# Reshaping a helical minibinder against PurS

The target is PurS, a subunit of phosphoribosylformylglycinamidine synthase, from Deferribacterales.

Target sequence: MKAIVTVKLKDVVLDPQGQAVLGSLSKLGYDFVKDVRVGKVIEIEFDKVRKYDDKIKELTEKLLVNPIIEEYTINYVSEK

Starting binder: SSIEELFKLLVVAKFKAKQIREYLASGYANERIAKENGDKKLEAKVKRFIRLLDRILEDYRRKISEVEKELKRKKKQ

Structures and outcomes here are all computed, with each change in binding reflecting how a structure predictor rates that variant's interface.

The binder presents two helices to the target. Along the first, Phe15 and Lys16 lie against target Leu63, while Lys16 and Gln19 hydrogen-bond to the nearby target backbone. Binder Tyr23 covers target Leu9 and Ile69 and hydrogen-bonds to Glu70, and binder Ser26 and Asn30 meet target Pro16.

Along the second helix, Val46 and Phe49 face the target's Val13–Pro16 stretch. Binder Leu53 and Ile56 rest on target Ile69 and Ile68 respectively, and binder Tyr60 hydrogen-bonds to target Asn66. Each step modifies the working design, meaning the best one so far.

## Around target Leu14, Pro16 and Ile69

Step 1 makes the substitution F49T, and predicted affinity decreases. Binder Phe49 spans target Val13, Leu14 and Pro16, whereas the threonine variant cannot be placed reliably. In this background, a small side chain probably leaves too much of that nonpolar patch uncovered.

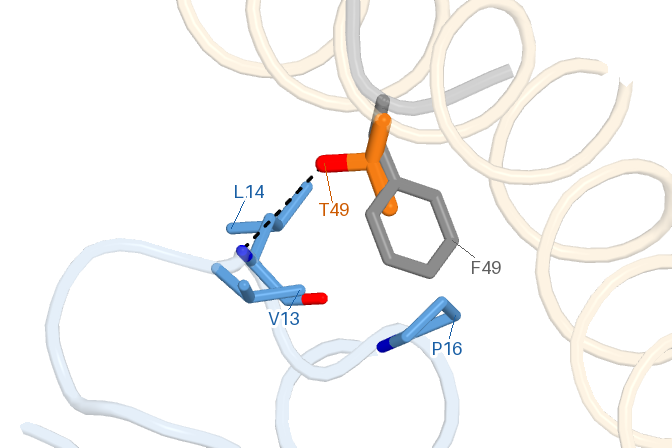
F49T near target Val13, Leu14 and Pro16, with the old side chain in gray, the new one in orange and target residues in blue. Each close-up shows one of several predicted models, with close polar atoms joined by dashes; the text counts only contacts that most of the models share.

Step 2 tries F49D, which is expected to hurt. The binding mode is again uncertain. Aspartate gives up the ring and would bring a charge to a surface poorly equipped to compensate for it.

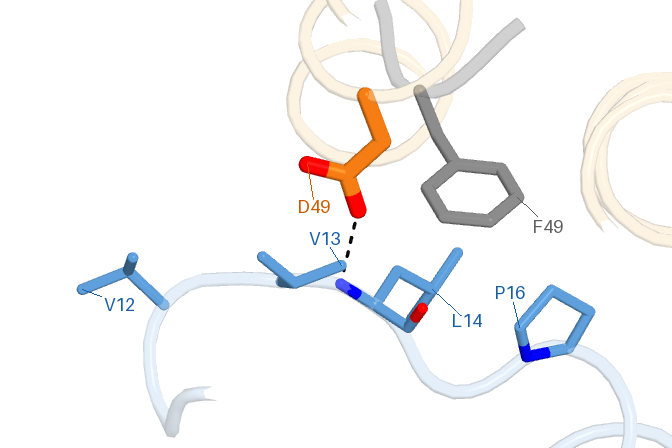
F49D beside target Val12, Val13, Leu14 and Pro16.

With Y23Q+N30P+I56Y in step 3, computed binding goes down. No dependable pose emerges. The binder loses the Tyr23 ring, takes a potentially helix-distorting proline near target Pro16, and gains bulk opposite target Ile68. Any of these could be responsible.

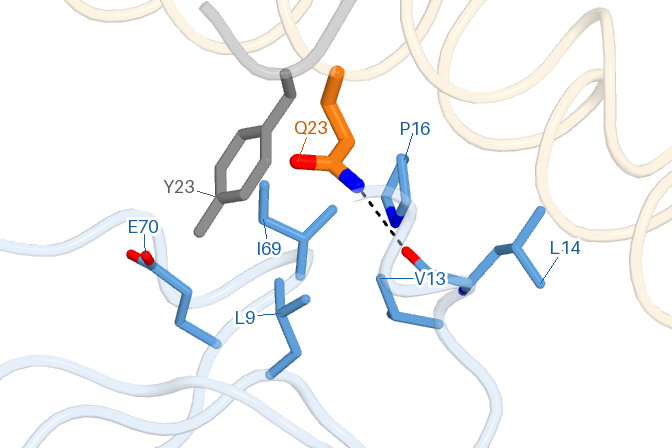
Y23Q with target Leu9, Pro16, Ile69 and Glu70 among the surrounding residues.

S26V, in step 4, is predicted to be tolerated, with little change. Valine keeps serine's contact with target Pro16 and also reaches Gln17. The added contact brings no evident gain, so the working design keeps Ser26.

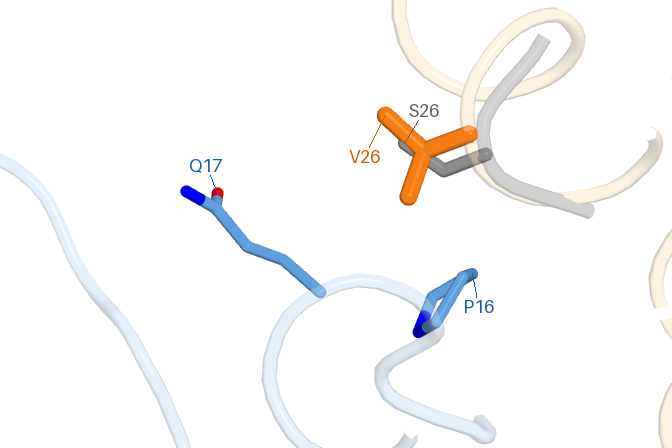
S26V next to target Pro16 and Gln17.

Step 5 introduces L53F, and predicted affinity increases. Binder Leu53 rests on target Ile69, while phenylalanine reaches both Ile69 and Val13. The larger ring plausibly fills the nonpolar space between these two target loops. Phe53 enters the working design.

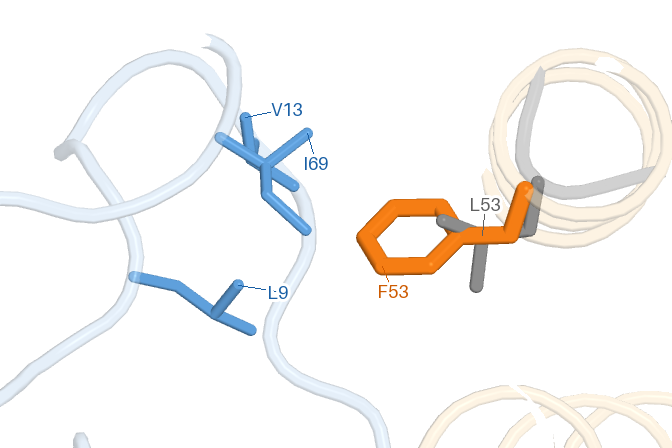
L53F among target Leu9, Val13 and Ile69.

For V46A in step 6, computed binding is about unchanged. Binder Val46 leans on target Leu14, which alanine only grazes. This contact seems to contribute little, and valine stays.

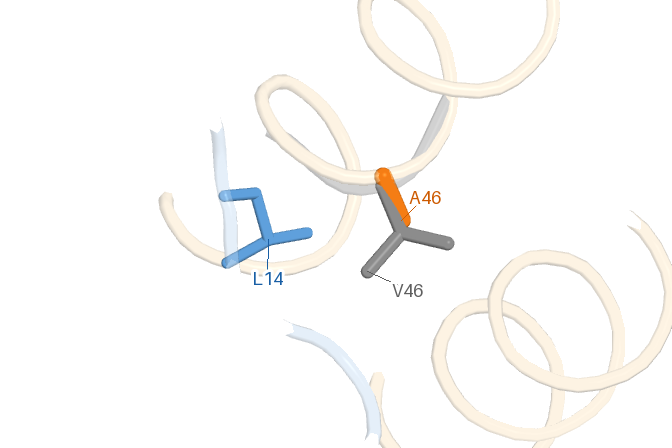
V46A opposite target Leu14.

Step 7 combines F15L+N30Y+F49H, and the predicted effect is strongly negative. The model finds no convincing arrangement. The substitutions shrink the binder side chain on target Leu63, replace a hydrogen-bonding asparagine at Pro16 with a bulky ring, and make the cover over Val13 and Leu14 more polar. Their effects cannot be separated.

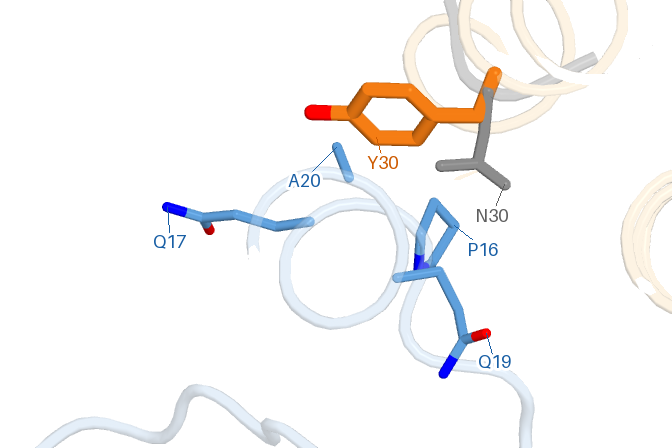
N30Y near target Pro16, Gln17, Gln19 and Ala20.

## The target's Lys62–Glu70 stretch and its neighbors

K16Q, in step 8, is expected to help. In the working design, binder Lys16 touches target Leu63 and hydrogen-bonds to the backbone of Glu61, Lys62 and Val65. Glutamine instead bonds to the Leu63 backbone and lies against Asn66, while binder Gln19 gains a hydrogen bond to target Lys40. A shorter, neutral amide may be easier to bury here than a charged amine. Gln16 is carried forward.

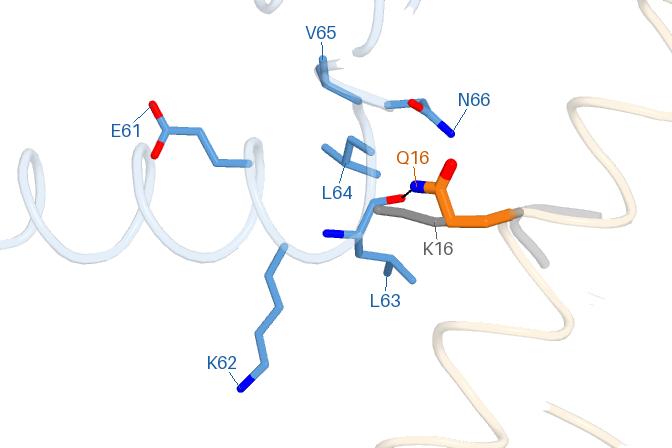
K16Q along the target segment from Glu61 to Asn66.

Step 9 applies Q19R+F53Y+I56T, and predicted affinity decreases sharply. The variant has no trustworthy pose. Arginine would put a positive charge near target Lys40, tyrosine adds a hydroxyl by nonpolar Val13 and Ile69, and threonine trims a side chain already only loosely touching Ile68 and Ile69. The first two are plausible liabilities, though neither is tested alone.

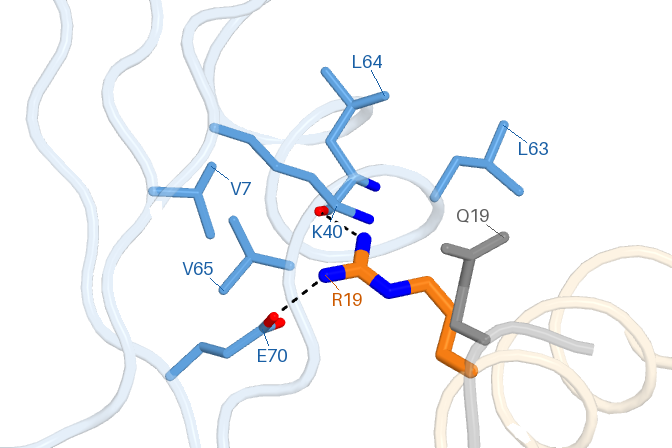
Q19R with target Lys40, Leu64, Val65 and Glu70 nearby.

In step 10, V12G is predicted to be highly damaging. Binder Val12 only brushes target Lys62 and Leu63, and glycine retains a faint contact with Leu63. So small a difference does not explain the result. Glycine may loosen the helix in this particular background.

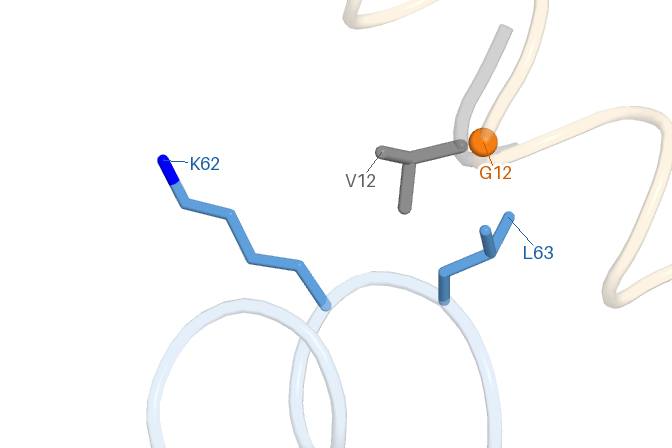
V12G facing target Lys62 and Leu63.

Step 11 brings Y23L+K45S+F49K, and computed binding goes down steeply. The binder's placement becomes uncertain. Leucine cannot reproduce the Tyr23 hydrogen bond to target Glu70, and lysine at binder position 49 puts a charge by the Val13–Pro16 patch. These seem likelier causes than the loss of binder Lys45, which hardly reaches target Leu14.

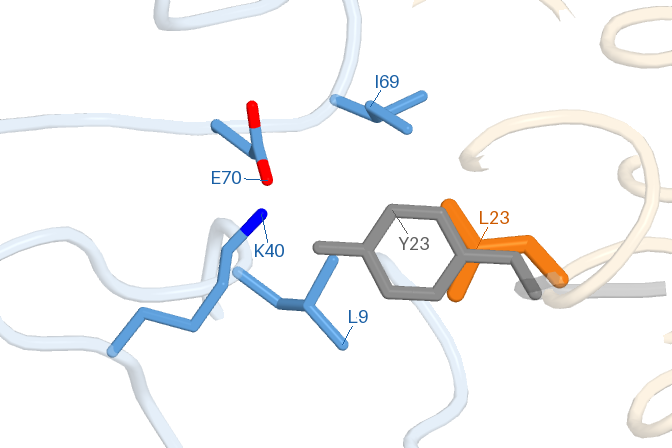
Y23L amid target Leu9, Lys40, Ile69 and Glu70.

The predicted effect of V12T in step 12 is negative. Threonine makes the same glancing contacts with target Lys62 and Leu63 as valine, so contacts offer no explanation. Its greater polarity may matter, although the loss is smaller than with glycine.

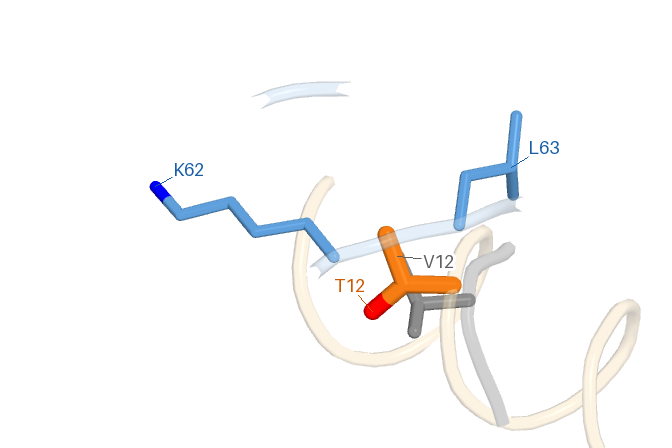
V12T beside target Lys62 and Leu63.

## Across both binder helices

Step 13 tests Q19S+N30L+F49T, and predicted affinity increases greatly. Binder Ser19 gives up the hydrogen bond to target Lys40 and only skims Lys40 and Glu70. Binder Leu30 trades asparagine's backbone hydrogen bond for contact with target Pro16, Gln19 and Ala20. Binder Thr49 touches only Leu14 of the target residues that phenylalanine covered.

The surroundings adjust too. Binder Phe53 now reaches target Pro16, binder Leu52 meets Ile69, and binder Phe15 extends to Leu64, while binder Leu42 loses target Gln19. F49T is predicted to hurt on its own in step 1, but here Leu30 and Phe53 may take over the covering of Pro16. No single substitution can be credited, and all three join the working design.

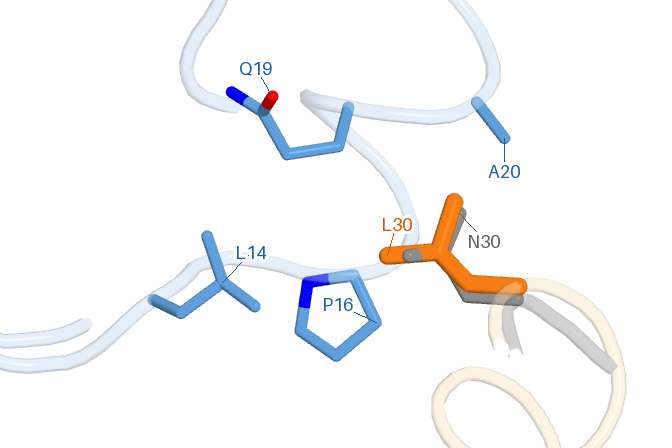
N30L with target Leu14, Pro16, Gln19 and Ala20.

K8F+V12G+E36A, in step 14, leaves computed binding roughly level. Binder Lys8 has no stable target contact, but phenylalanine there reaches target Lys62 and Leu63. Gly12 just grazes Leu63, and binder position 36 makes no lasting contact either way.

Elsewhere, binder Phe15 loses target Leu63, Gln16 shifts its packing from Asn66 to Leu63, Ile56 loses Ile68, and Ser26 gains Pro16 and Gln17. Glycine is tolerated here, unlike in step 10, perhaps because of the neighboring ring or the revised interface. The set is not adopted.

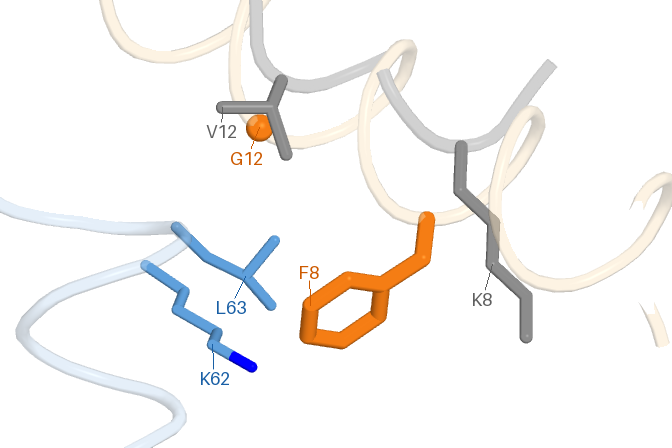
K8F and V12G opposite target Lys62 and Leu63.

Step 15 makes V12E+F15V+Y23L, which is expected to hurt badly. Binder Glu12 sits more closely against target Lys62 and Leu63 than valine does, but Val15 keeps only Leu63 and loses Leu64. Binder Leu23 retains target Leu9 while giving up Ile69 and Glu70, hydrogen bond included.

Binder Gln16 also switches a backbone bond from target Leu63 to Lys62, and binder Phe53 loses its contact with target Leu9. Removing two aromatic rings probably costs more than the glutamate can return.

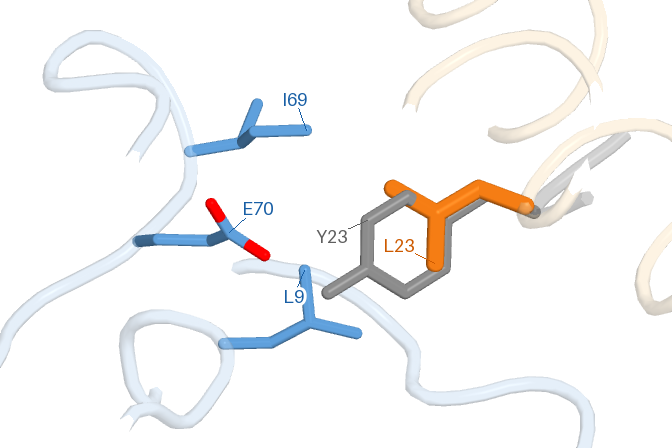
Y23L against target Leu9, Ile69 and Glu70.

With I20F+G27E+V46A in step 16, the predicted effect is severely negative. No reliable complex is obtained. Binder Ile20 lies just within reach of target Asn66 and Ile69, as does Gly27 of Pro16, so larger side chains may crowd the interface. V46A alone is nearly neutral in an earlier background, which points suspicion toward the other two.

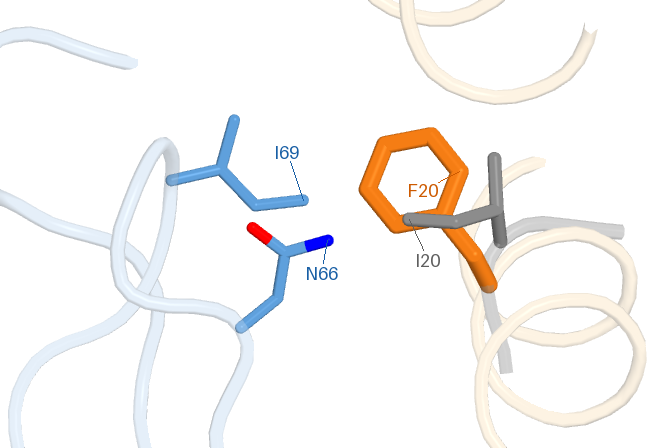
I20F near target Asn66 and Ile69, with the variant superimposed on the earlier design's pose.

Step 17 tries F15R, and predicted affinity decreases. Arginine still touches target Leu63 but not Leu64. Binder Gln16 loses its bond to the Leu63 backbone, Phe53 loses target Leu9, and Ile56 loses Ile69, though Ser26 gains Pro16. A flexible, charged side chain seems a poorer match for the two leucines than a ring.

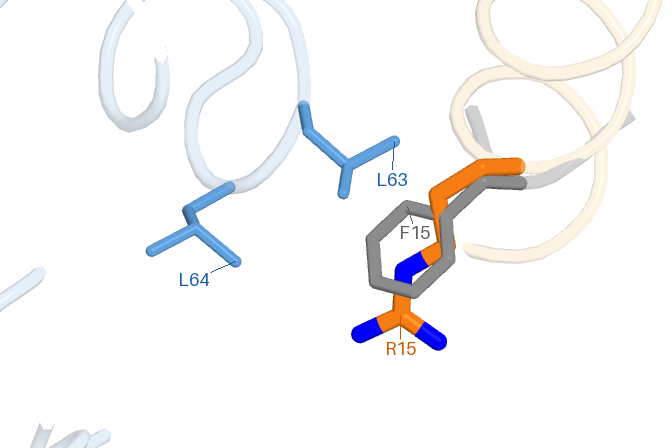
F15R beside target Leu63 and Leu64.

In step 18, I20N+Y23V+V46W sends computed binding far down. The pose is too uncertain to interpret. Asparagine adds polarity near target Ile69, valine removes the ring and hydroxyl serving Leu9, Ile69 and Glu70, and tryptophan adds bulk at Leu14. Losing binder Tyr23 is a common thread with steps 3, 11 and 15, though it is never tested in isolation.

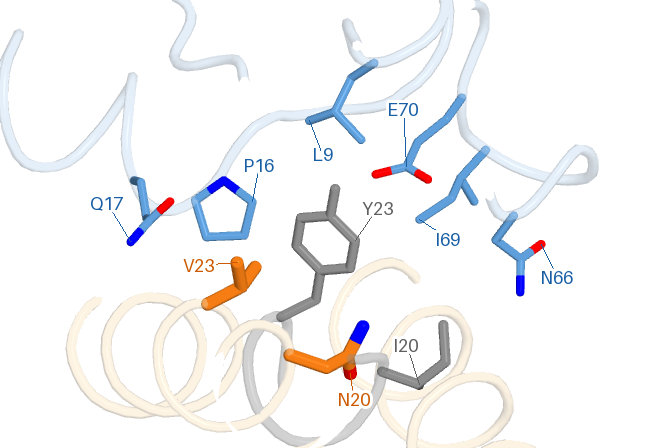
Y23V and I20N with target Leu9, Pro16, Asn66, Ile69 and Glu70.

Step 19 takes K8F alone, and it is predicted to be damaging. Unlike lysine, the ring reaches target Leu63. Binder Val12 also closes in on Leu63, and Ser26 gains Pro16 and Gln17. However, binder Phe15 loses Leu63, and Gln16 loses both its Val65 backbone bond and its Asn66 contact. The new ring appears to displace useful interactions, and Lys8 stays.

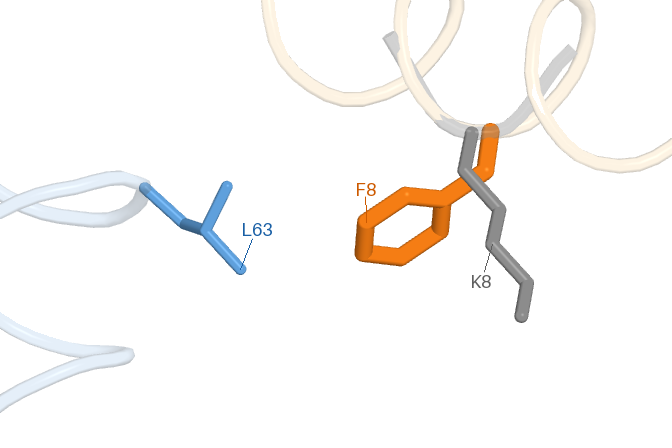
K8F at target Leu63, with the old binder superimposed on the new pose.

## The resulting design and the target's preferences

The best design is the one from step 13, carrying K16Q+Q19S+N30L+F49T+L53F. Its interface is modelled with confidence, and its predicted binding is far better than that of the starting design.

Final binder: SSIEELFKLLVVAKFQAKSIREYLASGYALERIAKENGDKKLEAKVKRTIRLFDRILEDYRRKISEVEKELKRKKKQ

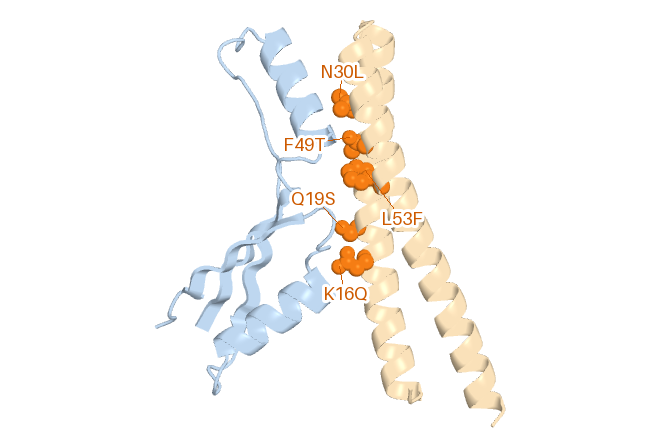
The whole final complex, with the target in pale blue, the binder in pale orange and the side chains that differ from the start as orange spheres.

The predictions favor broad nonpolar coverage of target Leu9, Val13, Pro16 and Ile69, supplied by phenylalanine at binder position 53 and supported by Leu52 and Ile56. Tyrosine at binder position 23 shares that surface and hydrogen-bonds to target Glu70. Phenylalanine at binder position 15 suits target Leu63 and Leu64, with a neutral glutamine at 16 bonding to the adjacent backbone. Binder Tyr60 bonds to target Asn66, though no step varies it.

Near target Pro16 and Leu14, the favored binder pairs Leu30 with Thr49, a combination supported only alongside Ser19 and Phe53. Binder positions 26 and 46 each tolerate a modest change without predicted gain.

The predictions argue against charge at binder positions 15 and 49, and against glycine or threonine alone at 12. More tentatively, they disfavor replacing Tyr23 or enlarging positions 20 and 27. An added contact, such as a ring at binder position 8, is best avoided when it pushes established contacts aside.